# Holo-[acyl-carrier-protein] synthase and an antibody Fv, one mutant at a time

A strand glutamate draws the eye first at this site: in the starting model, three side chains from one antibody loop reach for it. It belongs to holo-[acyl-carrier-protein] synthase, the enzyme that loads acyl carrier protein with its phosphopantetheine arm. The binder is an antibody Fv with a heavy chain (HC) and a light chain (LC). The structures here are computed, and so are the rankings of the mutants; nobody has measured an affinity.

Target sequence: MRREAFLESAIDCKSIAYNTAVLETGVDIVEIQRVAELAQRYGERFGQRVFGPEEWQTFRGRPHSLAARFAAKEAVIKALGSPNMALHEIRVVRVPGARPEVELVGRAHQRAEELGVRRVALSISHSHEYAVAVAVLERGPGVDRS

Starting binder sequence: VH: QVQLQQSDAELVKPGASVKISCKASGYDVDLFPMHWAKQKPEQGLEWIGYISFRSGRIKYNEKFKGKATLTADKSSSTAYMQLNSLTSEDSAVYFCKRGLEGHWGQGTTLTVSS VL: DIQMTQSPASLSVSVGETVTITCRASENIGDYLAWYQQKQGKSPQLLVYAASSLKDGVPSRFSGSGSGTQYSLKINSLQSEDFGSYYCQHVYRSPYTFGGGTRLEIK

Modelled complex:
Amino acid sequence: MRREAFLESAIDCKSIAYNTAVLETGVDIVEIQRVAELAQRYGERFGQRVFGPEEWQTFRGRPHSLAARFAAKEAVIKALGSPNMALHEIRVVRVPGARPEVELVGRAHQRAEELGVRRVALSISHSHEYAVAVAVLERGPGVDRS
Amino acid sequence: QVQLQQSDAELVKPGASVKISCKASGYDVDLFPMHWAKQKPEQGLEWIGYISFRSGRIKYNEKFKGKATLTADKSSSTAYMQLNSLTSEDSAVYFCKRGLEGHWGQGTTLTVSS
Amino acid sequence: DIQMTQSPASLSVSVGETVTITCRASENIGDYLAWYQQKQGKSPQLLVYAASSLKDGVPSRFSGSGSGTQYSLKINSLQSEDFGSYYCQHVYRSPYTFGGGTRLEIK
Repeated sequence: MRREAFLESAIDCKSIAYNTAVLETGVDIVEIQRVAELAQRYGERFGQRVFGPEEWQTFRGRPHSLAARFAAKEAVIKALGSPNMALHEIRVVRVPGARPEVELVGRAHQRAEELGVRRVALSISHSHEYAVAVAVLERGPGVDRS
Repeated sequence: QVQLQQSDAELVKPGASVKISCKASGYDVDLFPMHWAKQKPEQGLEWIGYISFRSGRIKYNEKFKGKATLTADKSSSTAYMQLNSLTSEDSAVYFCKRGLEGHWGQGTTLTVSS
Repeated sequence: DIQMTQSPASLSVSVGETVTITCRASENIGDYLAWYQQKQGKSPQLLVYAASSLKDGVPSRFSGSGSGTQYSLKINSLQSEDFGSYYCQHVYRSPYTFGGGTRLEIK
């Protein structure tokens, strides 16, 4: 799947940087049945590798939730613009009634620091068959003391 | 340049409460939760918990529930940790840290003395 | 809770020697391990993340390795600035516990 955000960022990166924030985006869609089948087939290994222990413990057996989180992790990785990180390094955290948040560890954390990421916005939706997630991150220098 | 500036050292009596502050600058606090750790002399680091500036979400190490109360003020980019019912076991250096693997504050030394 | 057993507790070595510090987790923590250096009177600083990835700016004489429950930090050709304390921490699940630490001293 092509990473749309890379192309747009490369085109739009000239001398604007010191006056405006840069937005990076990622989107992912995943078939819920596919995630359910992987979870059933590989069990704890799949869960640990993709979700880590806390998300897996909470959401195993809930295929819509697993697929939504899978899509969210993929969308965030795409927005960070590097494949050199693992899905379990993007941790999706949700408070009832609030928008989903991410917590980054490992290579994902370090990539966000490299880019100077200020915010990550995440939105998730699903139908009966598919989950989709959109990530938008804001990066670039602050302007508060220029 | 990321900075985490903690409040000054405290000398307090047993049974009192103290509130340690951690002011963040050089980044937007929404992305990285503020974590807290306790270090008793030289060794013995313990993770206390974290708070999200964005949502106010909190996670505690069960060992510190009731002892520590985490709050944050996004408008001032400042996180706080209140420690209650102090005993000599609470004498330590307390650090804030940006995210799980991020920058650490300079530390705040707490001395609980009778 | 996951216990992190770090060894040795202290080590007395000379400049130029090679040092290995180990950290054992009570259960599989994957690559979710960080190493920190803390010089006397200072805050800890990240050396290694994801078990084996060096933080930018950390000298190449440092390396992390391991998987599962067994992890190591190796310092080749020790320099005078490397003396201090070293800690592992897992970032696998809360509570995110630390190893007991290793004090590295000049012989």

Numbering runs sequentially along each chain, so it differs from the usual antibody schemes. The glutamate is target Glu101, met by HC Arg54, Ser55 and Arg57 from CDR-H2. Nearby lie target Glu103, the basic pair Arg118 and Arg119, and a helix carrying His109, Gln110 and Glu113. The light chain covers target His88, Arg91 and the Pro53–Glu54 loop. Each mutant is compared with the parent sequence, meaning the best design so far.

## LC Y49Q

What is modeled in this case is Y49Q in LC, and it appears to impair predicted binding severely. Tyr49 is a framework residue beside CDR-L2, and its ring lies against target Gly106, Arg107 and Gln110. The model finds no dependable position for Gln49. Glutamine has no aromatic ring, so the loss of that broad contact is a likely reason. The parent sequence keeps Tyr49.

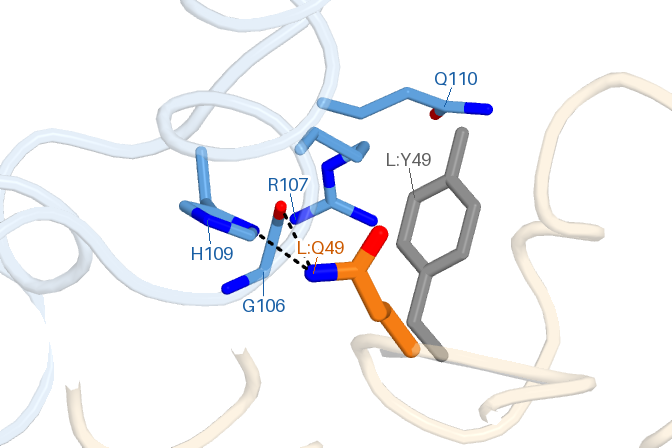
LC Y49Q near target Gly106, Arg107, His109 and Gln110, with the old side chain in gray, the new one in orange and the target's residues in blue. Dashes in these pictures mark polar contacts in a single prediction; the description keeps to bonds found in a majority of the models.

## LC K55F

For this binder, K55F in LC is predicted to hinder binding. Lys55, in CDR-L2, hydrogen-bonds to target Gln110. Phe55 cannot make that bond through its side chain, and the model does not place it reliably against anything else. The probable problem is a polar contact given up with no dependable replacement. Lys55 stays.

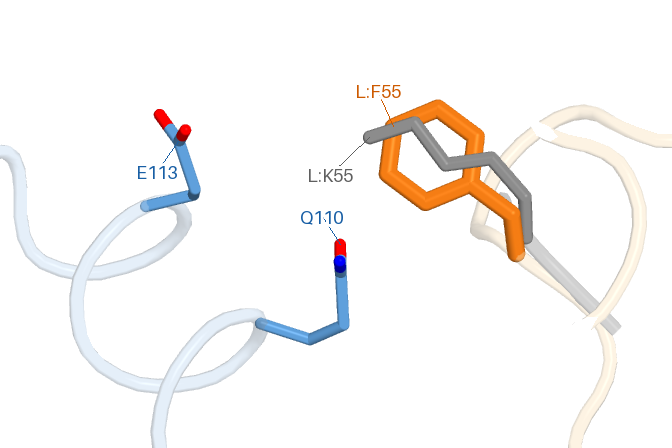
LC K55F beside target Gln110 and Glu113.

## LC S94T

With S94T in LC, predicted binding comes out about equal to that of the parent sequence. Ser94, in CDR-L3, bonds to target Glu54 through both its backbone and its side chain, whereas Thr94 only grazes that residue. Threonine keeps the hydroxyl, yet the bonds disappear from the model. Perhaps this edge contact contributes little. The mutation is not carried forward.

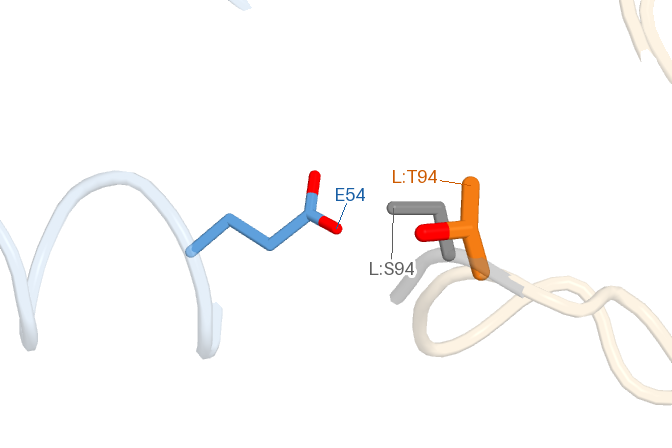
LC S94T beside target Glu54.

## HC R54Q

If R54Q were made in HC, binding would probably be greatly improved, according to the model. Arg54, in CDR-H2, rests on target Glu101 and hydrogen-bonds to the backbone of Val120. Gln54 keeps only a marginal touch on Glu101. Elsewhere, HC Asp30 now packs against target Arg119 and LC Val91 against Val105, while HC His35 loses its bond to Glu103. These contacts do not explain so large a gain, though removing a positive charge near target Arg119 may help. The parent sequence now carries Gln54.

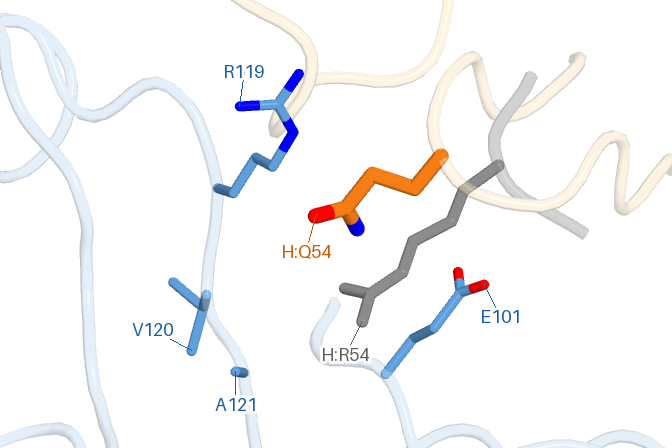
HC R54Q near target Glu101, Arg119, Val120 and Ala121.

## HC E101N with LC Y32D

In silico, the affinity of the variant with E101N in HC and Y32D in LC improves over the parent sequence. In CDR-H3, Asn101 keeps the side-chain bond to the backbone of target Gly106 and the packing on His109, and its own backbone adds a bond to Gln110. In CDR-L1, Tyr32 hydrogen-bonds to target His88 and packs on His88, Arg91 and Val105. Asp32 keeps the His88 bond and forms a salt bridge with Arg91, but sits near the like-charged Glu89. An acid facing Arg91 is a plausible benefit, though the pair cannot be separated here. Both mutations join the parent sequence.

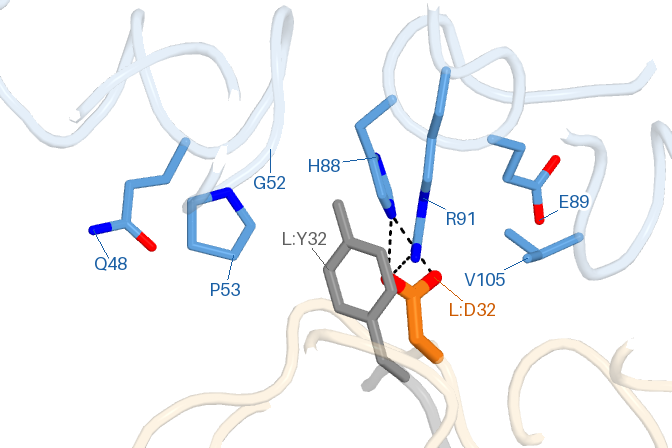
LC Y32D among target Gln48, Gly52, Pro53, His88, Glu89, Arg91 and Val105.

## LC K55I

For the K55I variant in LC, predicted affinity relative to the parent sequence stays level. Lys55 now pairs with target Glu113 as well as bonding to Gln110. Ile55 gives up both and packs on Gln110 instead. That nonpolar contact may offset the lost polar ones, something Phe55 was not modeled to achieve. Lys55 is retained.

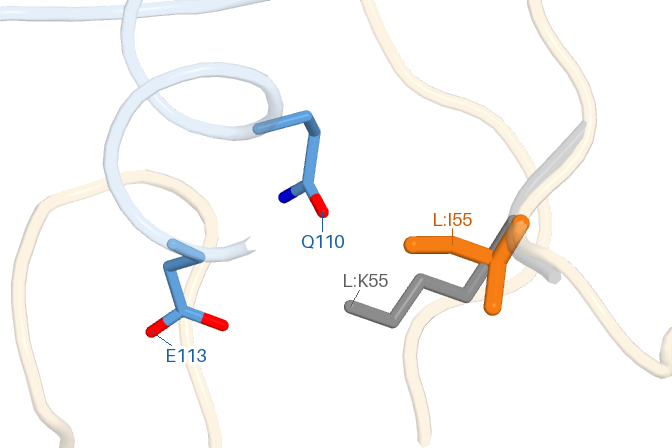
LC K55I beside target Gln110 and Glu113.

## HC F32I with R98K

What is modeled in this case is F32I together with R98K, both in HC, and the pair appears to impair binding. Phe32, in CDR-H1, packs on target His109, which Ile32 scarcely reaches. In CDR-H3, Lys98 preserves the salt bridge of Arg98 to target Glu113 but not its packing. HC Asp30 also loses its salt bridge with Arg119. Losing the aromatic surface at position 32 may matter, but this mutant cannot assign the blame. Neither mutation is kept.

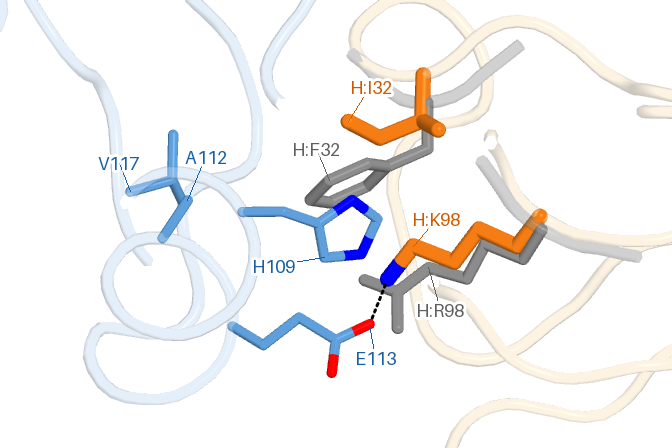
HC F32I and R98K near target His109, Ala112, Glu113 and Val117.

## HC N101K

For this binder, N101K in HC is predicted to hinder binding. Asn101 bonds to target Gly106 and Gln110. Lys101 drops the Gly106 bond, reaches Gln110 with its side chain and forms a salt bridge with Glu113. Meanwhile LC Lys55 loses its own contacts with Gln110 and Glu113. Two lysines seem to compete for the same partners, so the new charge may bring little net benefit. The parent sequence keeps Asn101.

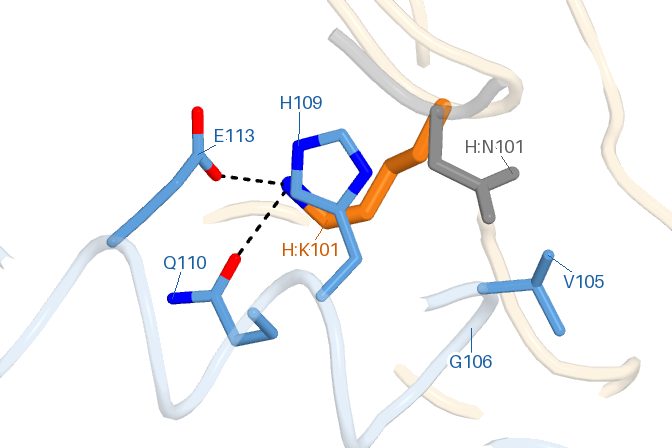
HC N101K among target Val105, Gly106, His109, Gln110 and Glu113.

## HC R98S with LC D32N

With R98S in HC and D32N in LC, predicted binding comes out about equal to that of the parent sequence. Ser98 loses the salt bridge to target Glu113 and merely brushes His109. Asn32 swaps the salt bridge with target Arg91 for a hydrogen bond and loses the His88 bond, but it no longer sets a negative charge near Glu89. That relief may balance part of the loss. New bonds also appear from HC Ser52 and Ser55 to target Glu101. The parent sequence keeps Arg98 and Asp32.

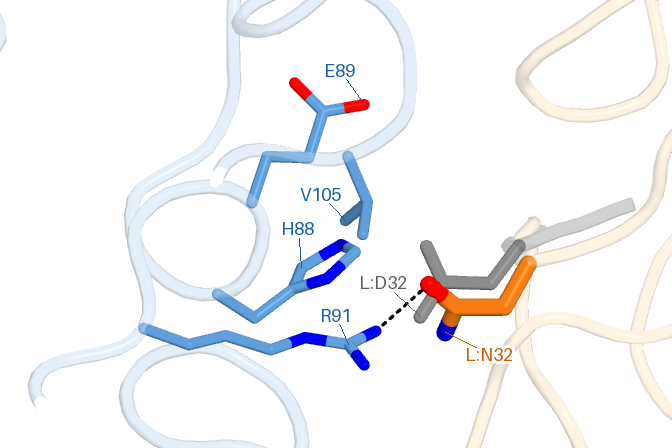
LC D32N near target His88, Glu89, Arg91 and Val105.

## HC L100H

If L100H were made in HC, binding would probably be improved, the model suggests. Leu100, in CDR-H3, packs on target Val105. His100 retains that packing and adds a hydrogen bond to Glu103. A polar ring plausibly suits this spot, where a nonpolar residue adjoins an acid. CDR-H1 also settles differently, with HC Val29 and Asp30 now contacting target Arg118. His100 enters the parent sequence.

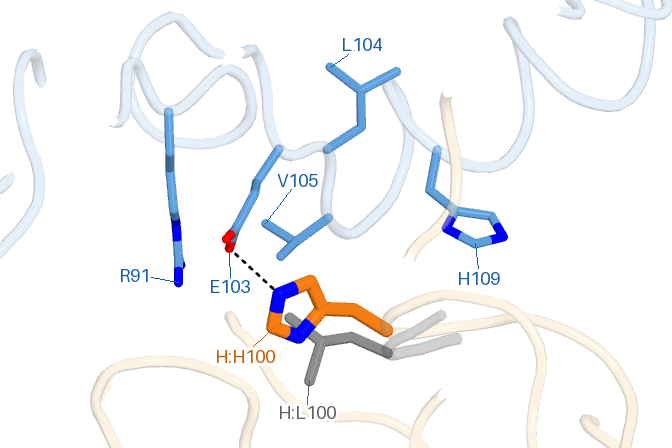
HC L100H near target Arg91, Glu103, Leu104, Val105 and His109.

## HC F32D

In silico, the affinity of the F32D variant in HC declines sharply relative to the parent sequence. Phe32 now packs on target His109, Ala112 and Glu113. Asp32 offers only a hydrogen bond to His109. The likely cost is a nonpolar ring replaced by a negative charge close to target Glu113. HC Asp30 also loses its contacts with Arg118 and Arg119. Phe32 stays.

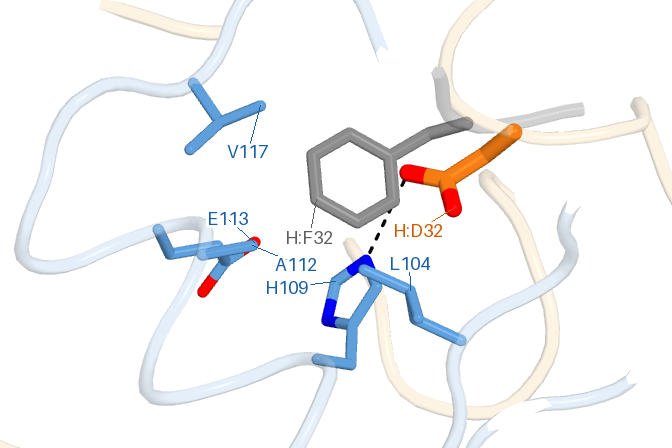
HC F32D among target Leu104, His109, Ala112, Glu113 and Val117.

## HC L31M

For the L31M variant in HC, predicted affinity relative to the parent sequence stays level. Leu31, in CDR-H1, packs on target Leu104, Val117 and Val120, and its backbone pairs with that of Arg118. Met31 does all of this and also touches Arg119. Both side chains are nonpolar and similar in size, which fits the small effect. The parent sequence keeps Leu31.

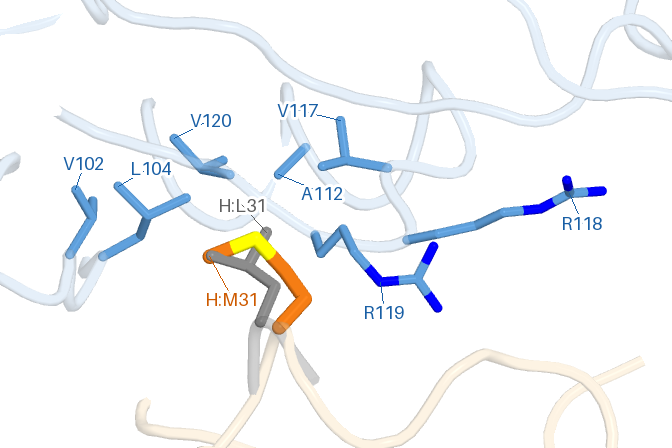
HC L31M near target Val102, Leu104, Ala112, Val117, Arg118, Arg119 and Val120.

## HC V29A with N101H

What is modeled in this case is V29A with N101H, both in HC, and the pair appears to leave binding unaffected. Ala29 still packs on target Arg118, as Val29 does. His101 keeps the bond to the backbone of Gly106 and the packing on His109, adds packing on Val105, and shifts its backbone bond from Gln110 to His109. With the main contacts preserved, little change is unsurprising. Neither mutation is adopted.

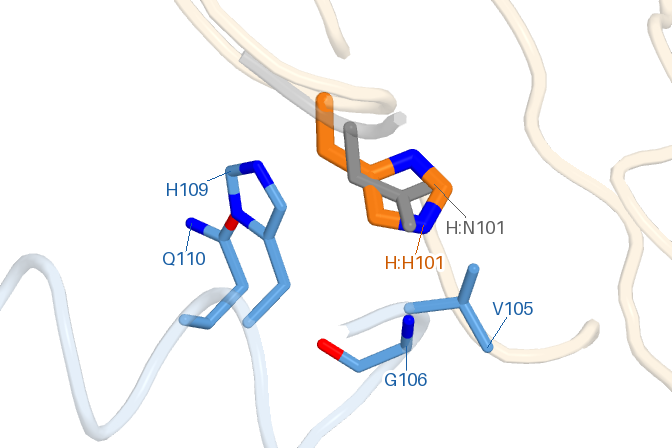
HC N101H near target Val105, Gly106, His109 and Gln110.

## HC Y50T with LC Y92F

For this binder, Y50T in HC with Y92F in LC is predicted to be binding-neutral. Tyr50, in CDR-H2, packs on target Glu103 and hydrogen-bonds to it; Thr50 has no lasting contact. In CDR-L3, Phe92 keeps the packing on target Pro53 but loses the bonds to Gln48 and Arg91. LC Asp31 gains a bond to His88 and a salt bridge with Arg107, which may compensate. Both tyrosines remain in the parent sequence.

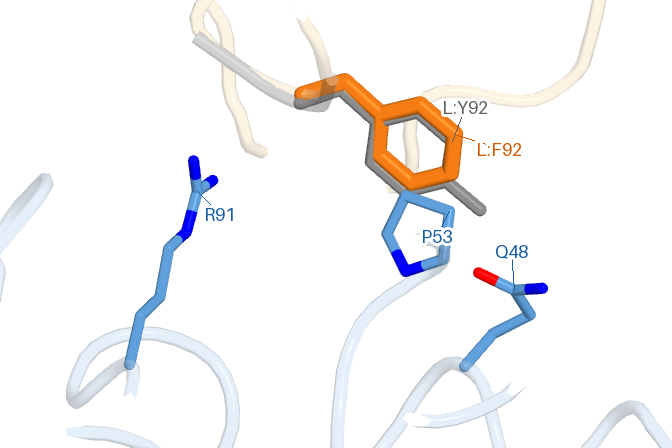
LC Y92F near target Gln48, Pro53 and Arg91.

## LC R93V

With R93V in LC, predicted binding comes out about equal to that of the parent sequence. Arg93, in CDR-L3, packs on target Pro53 and Glu54, and so does Val93. The arginine makes no salt bridge in this model, so its charge may add little. Arg93 is left in place.

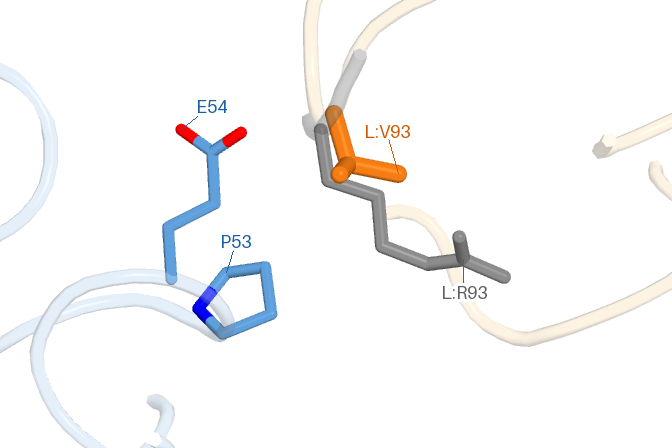
LC R93V beside target Pro53 and Glu54.

## HC R98N with H100Q

If R98N and H100Q were made together in HC, binding would probably be compromised, by the model's estimate. Arg98 has only marginal contact with target His109 and Glu113 here, and Asn98 merely brushes His109. Gln100 still packs on Val105 but loses the bond His100 makes to Glu103. Several CDR-H1 contacts with target Arg118 vanish too. The missing Glu103 bond is a reasonable suspect, though the pair leaves it unproven. The parent sequence is unchanged.

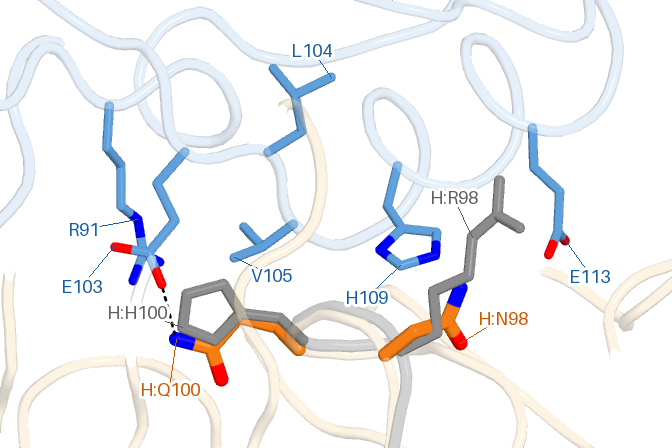
HC R98N and H100Q among target Arg91, Glu103, Leu104, Val105, His109 and Glu113.

## HC N101E

In silico, the affinity of the N101E variant in HC is on par with the parent sequence. Glu101 keeps the side-chain bond to the backbone of target Gly106 and the backbone bond to Gln110, while its packing moves from His109 to Val105. Retaining both hydrogen bonds may explain the level result. Asn101 stays.

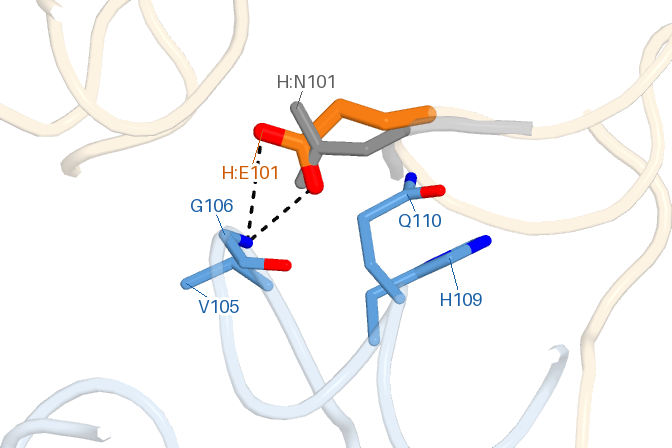
HC N101E near target Val105, Gly106, His109 and Gln110.

## The final design

The best design carries R54Q, E101N and L100H in HC and Y32D in LC. It is predicted to bind far better than the starting design.

Final binder sequence: VH: QVQLQQSDAELVKPGASVKISCKASGYDVDLFPMHWAKQKPEQGLEWIGYISFQSGRIKYNEKFKGKATLTADKSSSTAYMQLNSLTSEDSAVYFCKRGHNGHWGQGTTLTVSS VL: DIQMTQSPASLSVSVGETVTITCRASENIGDDLAWYQQKQGKSPQLLVYAASSLKDGVPSRFSGSGSGTQYSLKINSLQSEDFGSYYCQHVYRSPYTFGGGTRLEIK

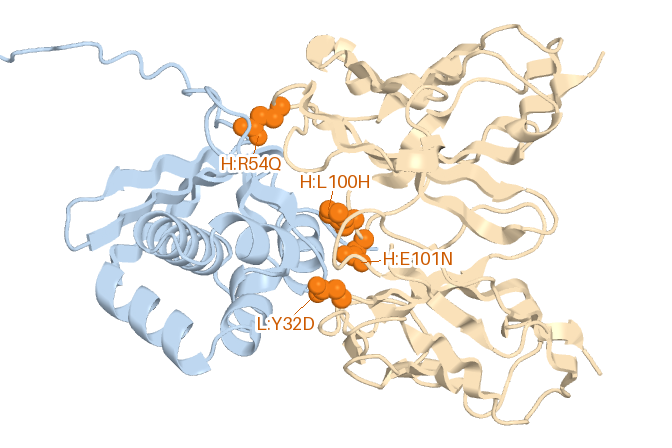
The whole final complex, with the target in pale blue, the binder in pale orange and the side chains that differ from the start as orange spheres.

## What this target wants from a binder

The predictions favor matching each charged patch with its opposite or with a neutral polar group. Target Glu101 and Glu103 are served by HC Arg57, Ser52, Ser55, Tyr50 and His100. Arginine is not needed at HC 54, where glutamine is predicted to be far better. Target Arg118 and Arg119 face HC Asp28 and Asp30, whose acids suit them.

Two aromatic positions look important. LC Tyr49 spreads over target Gly106, Arg107 and Gln110, and glutamine there is strongly disfavored. HC Phe32 covers His109, Ala112 and Glu113; aspartate is strongly disfavored, and isoleucine also fared worse, though alongside R98K.

At HC 101, the predictions favor a side chain that keeps the bond to the Gly106 backbone. Asparagine and glutamate both do so, as does histidine in a paired test, whereas lysine loses it and ranks worse. At HC 100, histidine is preferred to leucine; glutamine ranked worse, but only together with R98N. LC Asp32 suits target Arg91 despite nearby Glu89, although its own share of the gain is unresolved.

Other positions look more forgiving: methionine at HC 31, and threonine at LC 94 or valine at LC 93, are all predicted to be neutral. LC 55 accepts lysine or isoleucine, but phenylalanine is best avoided.